Substitutions in a nanobody against a Streptomyces carrier domain

The target was a carrier domain-containing protein from Streptomyces, possibly a single domain of it, with the sequence: MINVRERLLEVLGAKFRIPADHVNDEATLKELDMDSLALVEFTLTVEEEYGATLDEDEVATLNVGQILARITEQVGEGAQ

The modelled site took in the target's N-terminus, neighbouring helical surfaces and C-terminal tail. All structures and outcomes here were computed, and none was checked by experiment.

The starting nanobody, and first incumbent, was: DVQLVESGGGSVQAGGSLRLSCAASGKTSEILNVGWFRQAPGKEREGVAAGLSDLTLTYYADSVKGRFTVSLDNAENTVYLQMNSLKPEDTALYYCAASPKLTKKLFNEGEWDYWGQGTQVTVSS

Each design was made from the incumbent, the best so far, and compared with it. Numbering ran sequentially along each chain, not by an antibody scheme.

The first design changed S to Y at position 53 in CDR2, where serine lay against target M1 and hydrogen-bonded to the backbone of I2. It underperformed in silico. Tyrosine only grazed target N3, and nanobody I31 and L32 lost their hold on the target's first two residues. Despite some new contacts nearby, the ring probably displaced the N-terminus.

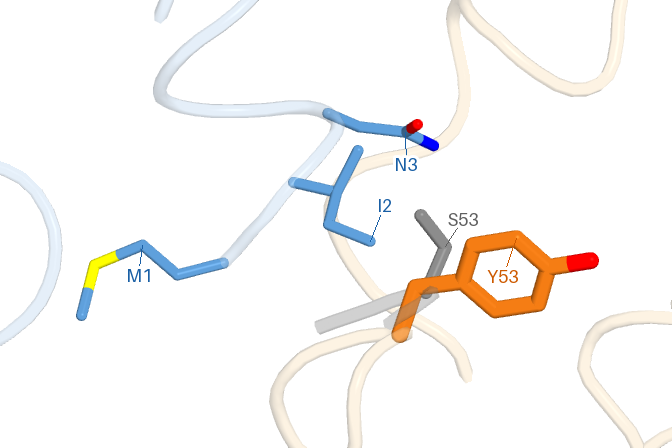
S to Y at position 53, with the old side chain gray, the new one orange, and target M1, I2 and N3 blue. Dashes in these pictures mark polar contacts in a single prediction; some don't hold up in repeat predictions, and the text doesn't count them.

Next came L to P at position 52, a CDR2 leucine resting on target V4 and V75. This was predicted to be strongly deleterious, and no reliable complex emerged. Proline likely removed a hydrophobic bridge between the target's two ends, and may have distorted the nanobody backbone.

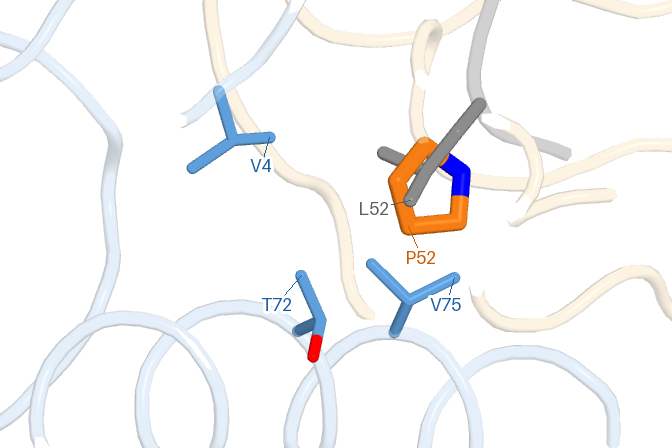
L to P at position 52, with target V4, T72 and V75.

In CDR3, T to Y at position 103 replaced a residue whose backbone hydrogen-bonded to that of target G76. The design underperformed badly in silico. It could not be placed on the target with confidence, perhaps because a bulky ring disturbed the loop's pairing with the tail.

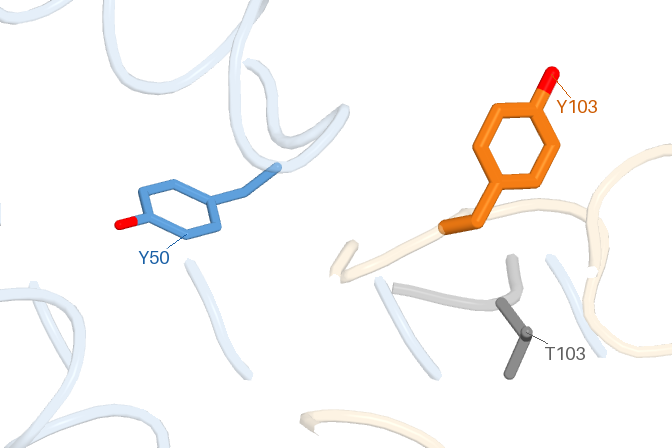
T to Y at position 103, with target Y50.

L to V at position 32 altered a CDR1 residue nestled among target I2, N3, V4, R7 and Y50. The prediction was sharply deleterious, leaving the binding mode uncertain. Valine is also hydrophobic, but was probably too short to fill this hollow.

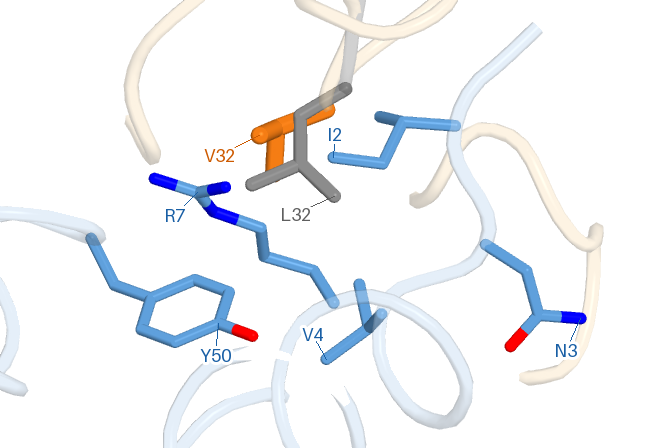
L to V at position 32, with target I2, N3, V4, R7 and Y50.

S to V at position 53 revisited the serine touching target M1 and I2. This design fell far below the incumbent in silico and gave no dependable pose. Together with tyrosine, it suggested that the position needed a small side chain with a hydroxyl close to the backbone.

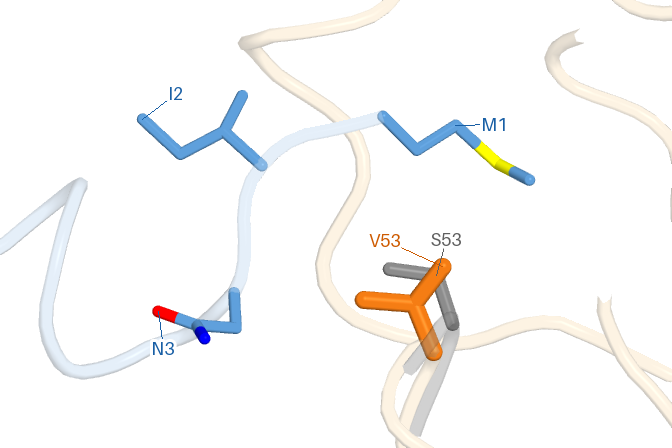
S to V at position 53, with target M1, I2 and N3.

P to N at position 100 changed a CDR3 residue whose backbone accepted a hydrogen bond from target R7. It was predicted to be highly deleterious. That bond survived, but nanobody L32 came away from target N3 and V4, and L52 from V4, so the damage may have been indirect.

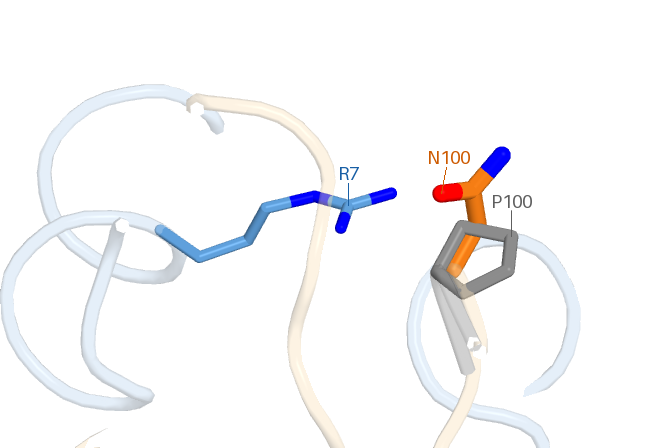
P to N at position 100, with target R7.

T to V at position 103 returned to the threonine paired with the backbone of target G76. The design outperformed the starting nanobody in silico and became the incumbent. Contacts were unchanged and did not explain the gain. Valine keeps threonine's compact, branched shape without the hydroxyl, and may have suited an extended backbone here.

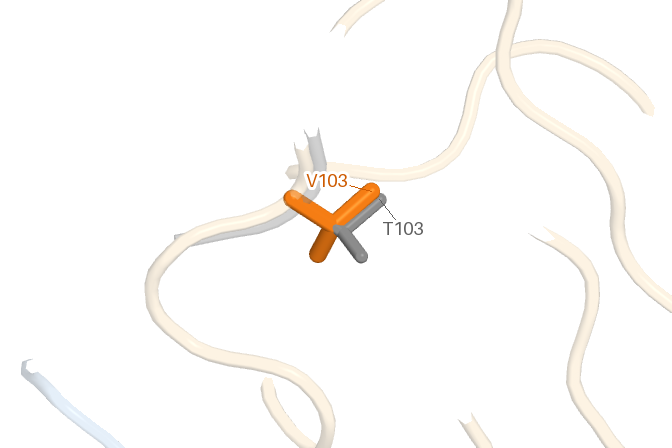
T to V at position 103, with no target residue close enough to draw.

In CDR1, E to N at position 30 removed the charge from a residue whose backbone bonded to target R7. The predicted effect was neutral, and glutamate stayed. Asparagine made the same bond, suggesting that the acidic group added little.

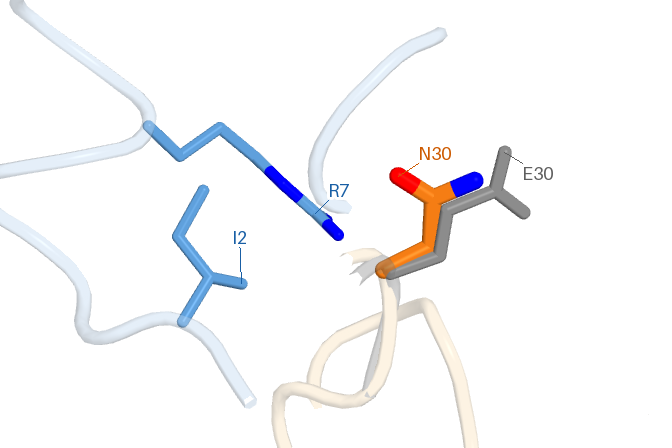
E to N at position 30, with target I2 and R7.

L to K at position 57 replaced a CDR2 leucine that only brushed target T72 in the incumbent. The substitution was predicted to be beneficial and was carried forward with V103. Lysine hydrogen-bonded to the backbone of target T72, E73 and V75. Carbonyls at a helix's C-terminal end lack their usual partners, so the positive amine probably acted as a cap.

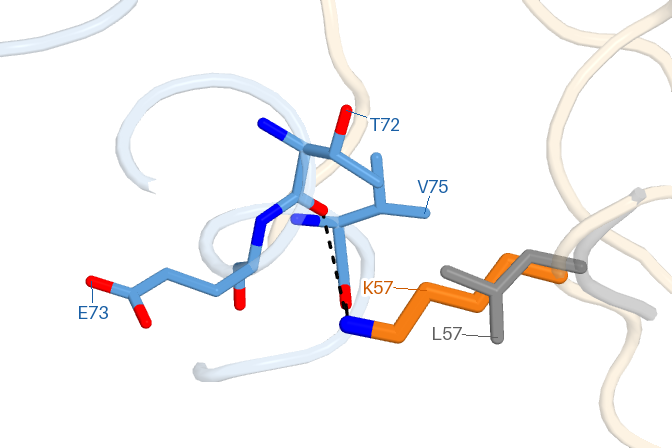
L to K at position 57, with target T72, E73 and V75.

K to S at position 104 shortened a CDR3 side chain that lay along target Q74 and E77, hydrogen-bonding to the former and forming a salt bridge with the latter. In silico it underperformed by a wide margin. Serine kept the backbone bonds to target G76, E77 and G78 but none of the side-chain contacts, and nanobody L72 lost touch with target M1. Backbone pairing alone was apparently insufficient.

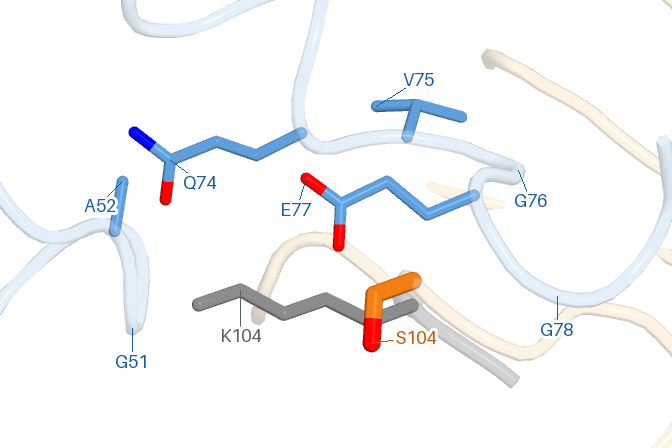
K to S at position 104, with target G51, A52 and Q74 through G78.

L to F at position 102 enlarged a CDR3 residue seated against target Y50, I71 and V75 and backbone-bonded to Y50. A strongly deleterious effect was predicted. Phenylalanine kept the bond and touched target V4, A52, I71 and V75, but no longer packed against Y50. The rigid ring probably fitted poorly between the helices.

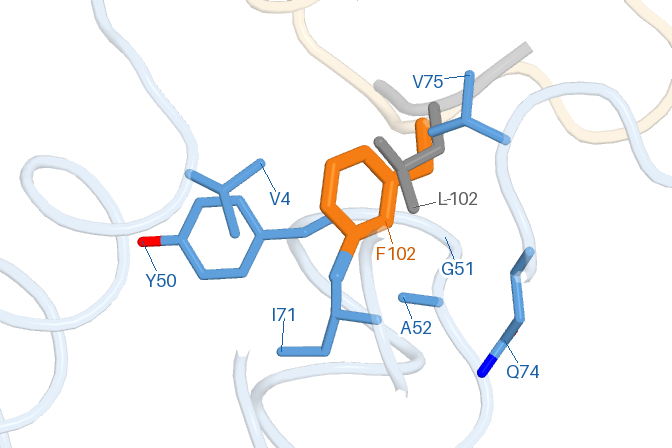
L to F at position 102, with target residues including V4, Y50, A52, I71 and V75.

L to I at position 102 moved the branch point of that same side chain, beside target Y50, I71 and V75. This design outperformed the incumbent in silico, and I102 joined K57 and V103. Isoleucine kept the backbone bond and the packing with target Y50 and V75, and traded I71 for G51, A52 and Q74. A closer shape match seemed to outweigh the loss of the bond from nanobody K104 to target Q74.

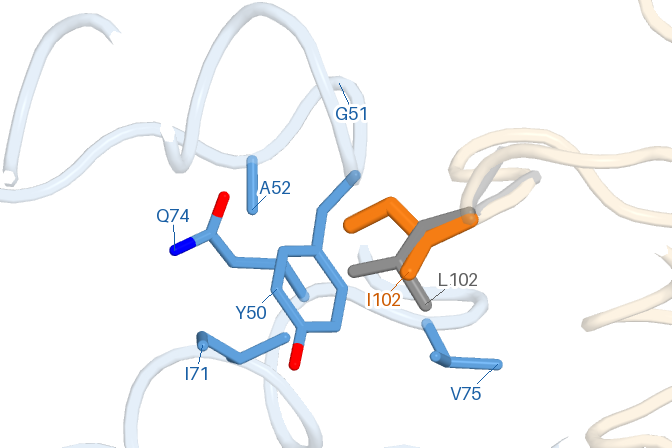
L to I at position 102, with target Y50, G51, A52, I71, Q74 and V75.

P to T at position 100 again replaced the proline bonded to target R7. It came out neutral in the prediction and was not kept. The backbone bond persisted, while nanobody T28 and V34 reached target M1 and nanobody L106 reached Q80. Extra contacts did not amount to a better design.

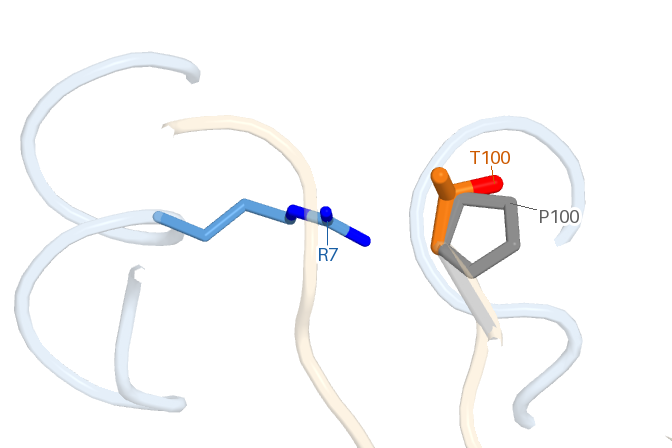
P to T at position 100, with target R7.

K to R at position 105 exchanged basic residues where CDR3 leaned on target G78. The design matched the incumbent in silico, so lysine remained. Arginine made the same contact, which probably did not depend on the shape of the charged tip.

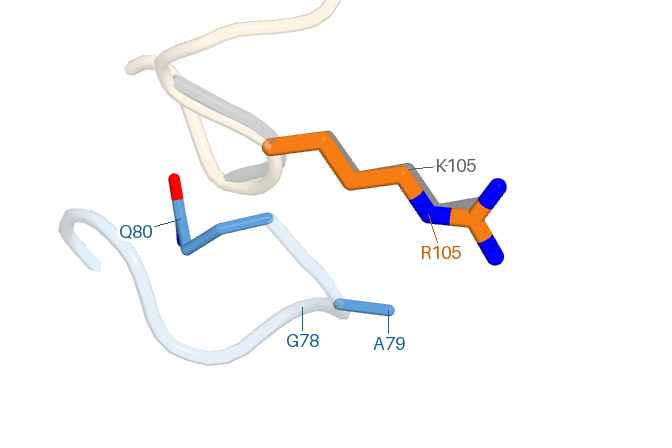
K to R at position 105, with target G78, A79 and Q80.

D to S at position 113 involved a CDR3 residue with no lasting target contact. It was predicted to be neutral and was set aside. Serine also stayed off the target. Nanobody K101 gained a bond to the backbone of target E48 while K57 lost its bond to target E73, and these may have cancelled.

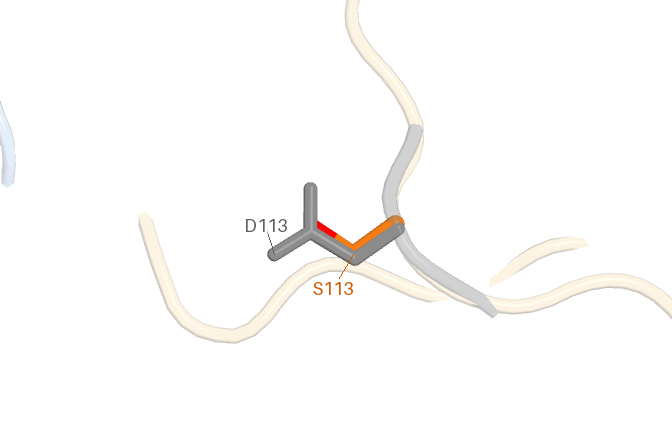
D to S at position 113, with no target residue near enough to show.

E to P at position 109 changed another CDR3 residue without a stable partner on the target. The computed outcome was neutral, and the incumbent stood. Proline found no partner either, and the loop seemed to tolerate it, although nanobody K104 lost its backbone bond to target G76.

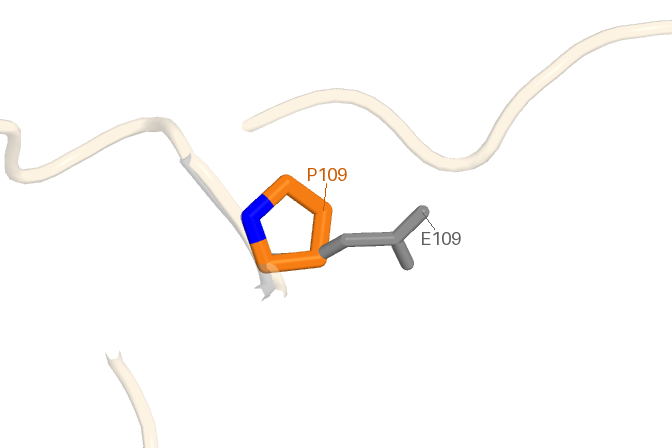
E to P at position 109, with no target residue within drawing range.

I to W at position 102 replaced the isoleucine lying against target Y50, G51, A52, Q74 and V75. It underperformed severely in silico. Tryptophan kept the backbone bond and spread across target V4, R7, Y50, A52, I71 and V75. Some contacts appeared elsewhere, but nanobody L32 lost target V4 and Y50, and K104 stopped packing against target E77. The indole probably competed with L32 for the same surface.

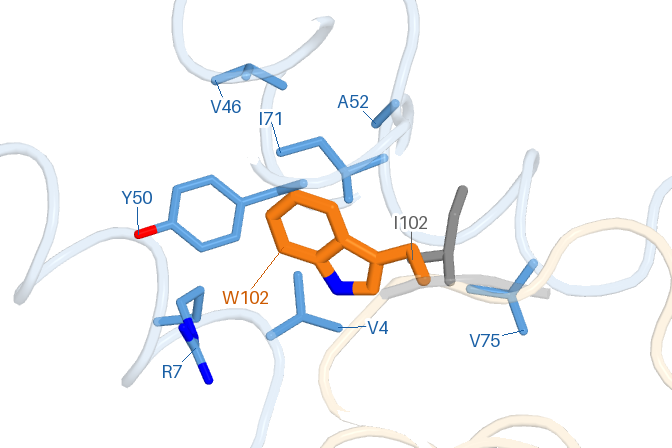
I to W at position 102, with target V4, R7, V46, Y50, A52, I71 and V75.

T to V at position 28 altered a CDR1 residue that just skimmed target M1. The substitution was predicted to be neutral and was not adopted. Valine was equally peripheral, which likely explained the result, though nanobody K104 regained its bond to target Q74.

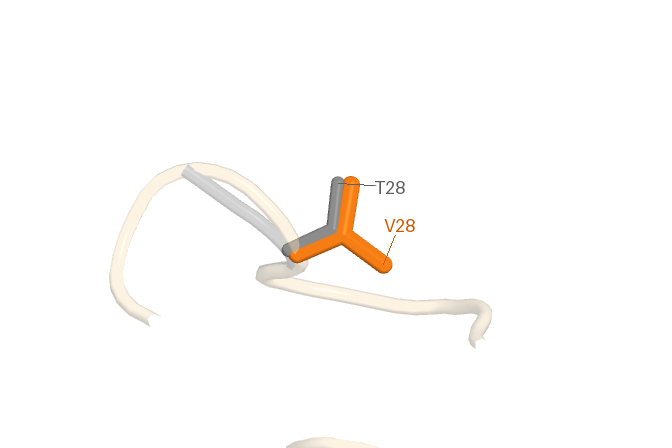
T to V at position 28, with no target residue close enough to draw.

P to S at position 100 put a small polar residue where the proline backbone met target R7. It performed on a par with the incumbent in silico, and proline stayed. The bond held, and nanobody K101 gained one to the backbone of target E48. The proline ring thus seemed dispensable, though the contacts did not reveal why only asparagine loosened the packing nearby.

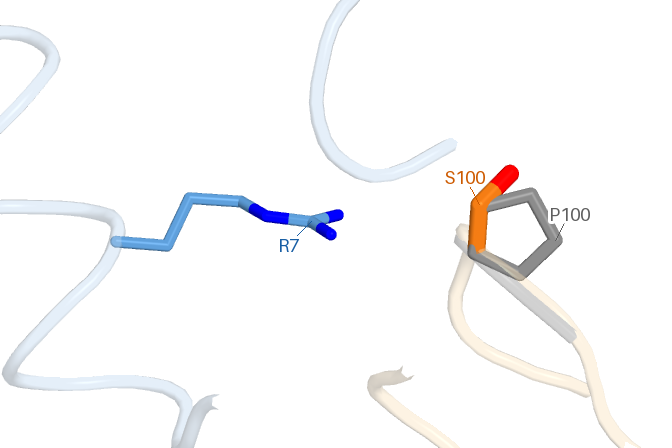
P to S at position 100, with target R7.

The best design combined L to K at position 57, L to I at position 102 and T to V at position 103. It far outperformed the start in silico, with a confidently modelled interface. Its sequence was: DVQLVESGGGSVQAGGSLRLSCAASGKTSEILNVGWFRQAPGKEREGVAAGLSDLTKTYYADSVKGRFTVSLDNAENTVYLQMNSLKPEDTALYYCAASPKIVKKLFNEGEWDYWGQGTQVTVSS

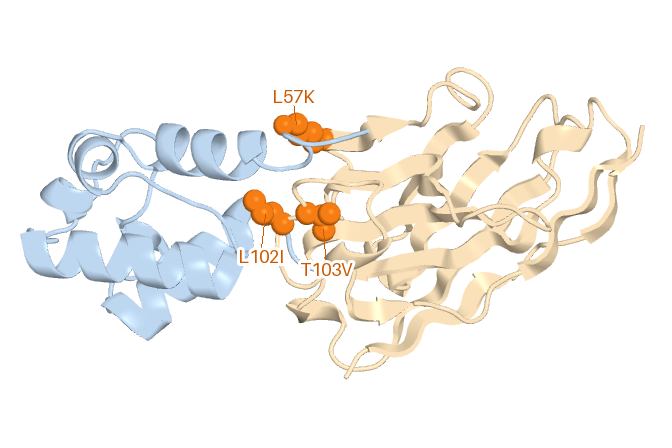
The final complex, with the target pale blue, the nanobody pale orange and side chains differing from the start as orange spheres.

Overall, the predictions favored a binder that held both ends of the target with closely fitted aliphatic side chains: leucine at 32 against the N-terminal region and Y50, leucine at 52 across target V4 and V75, and isoleucine at 102 between target Y50 and V75. They also favored a small serine at 53 bonding to the N-terminal backbone, lysine at 57 by the last helix's carbonyls, compact valine at 103 where CDR3 paired with the tail, and lysine at 104 opposite target E77. Nanobody positions 28, 30, 105, 109 and 113 tolerated the substitutions tried, and 100 accepted proline, serine or threonine. The predictions disfavored aromatic rings at 53, 102 and 103, shorter side chains at 32 and 104, proline at 52, valine at 53 and asparagine at 100.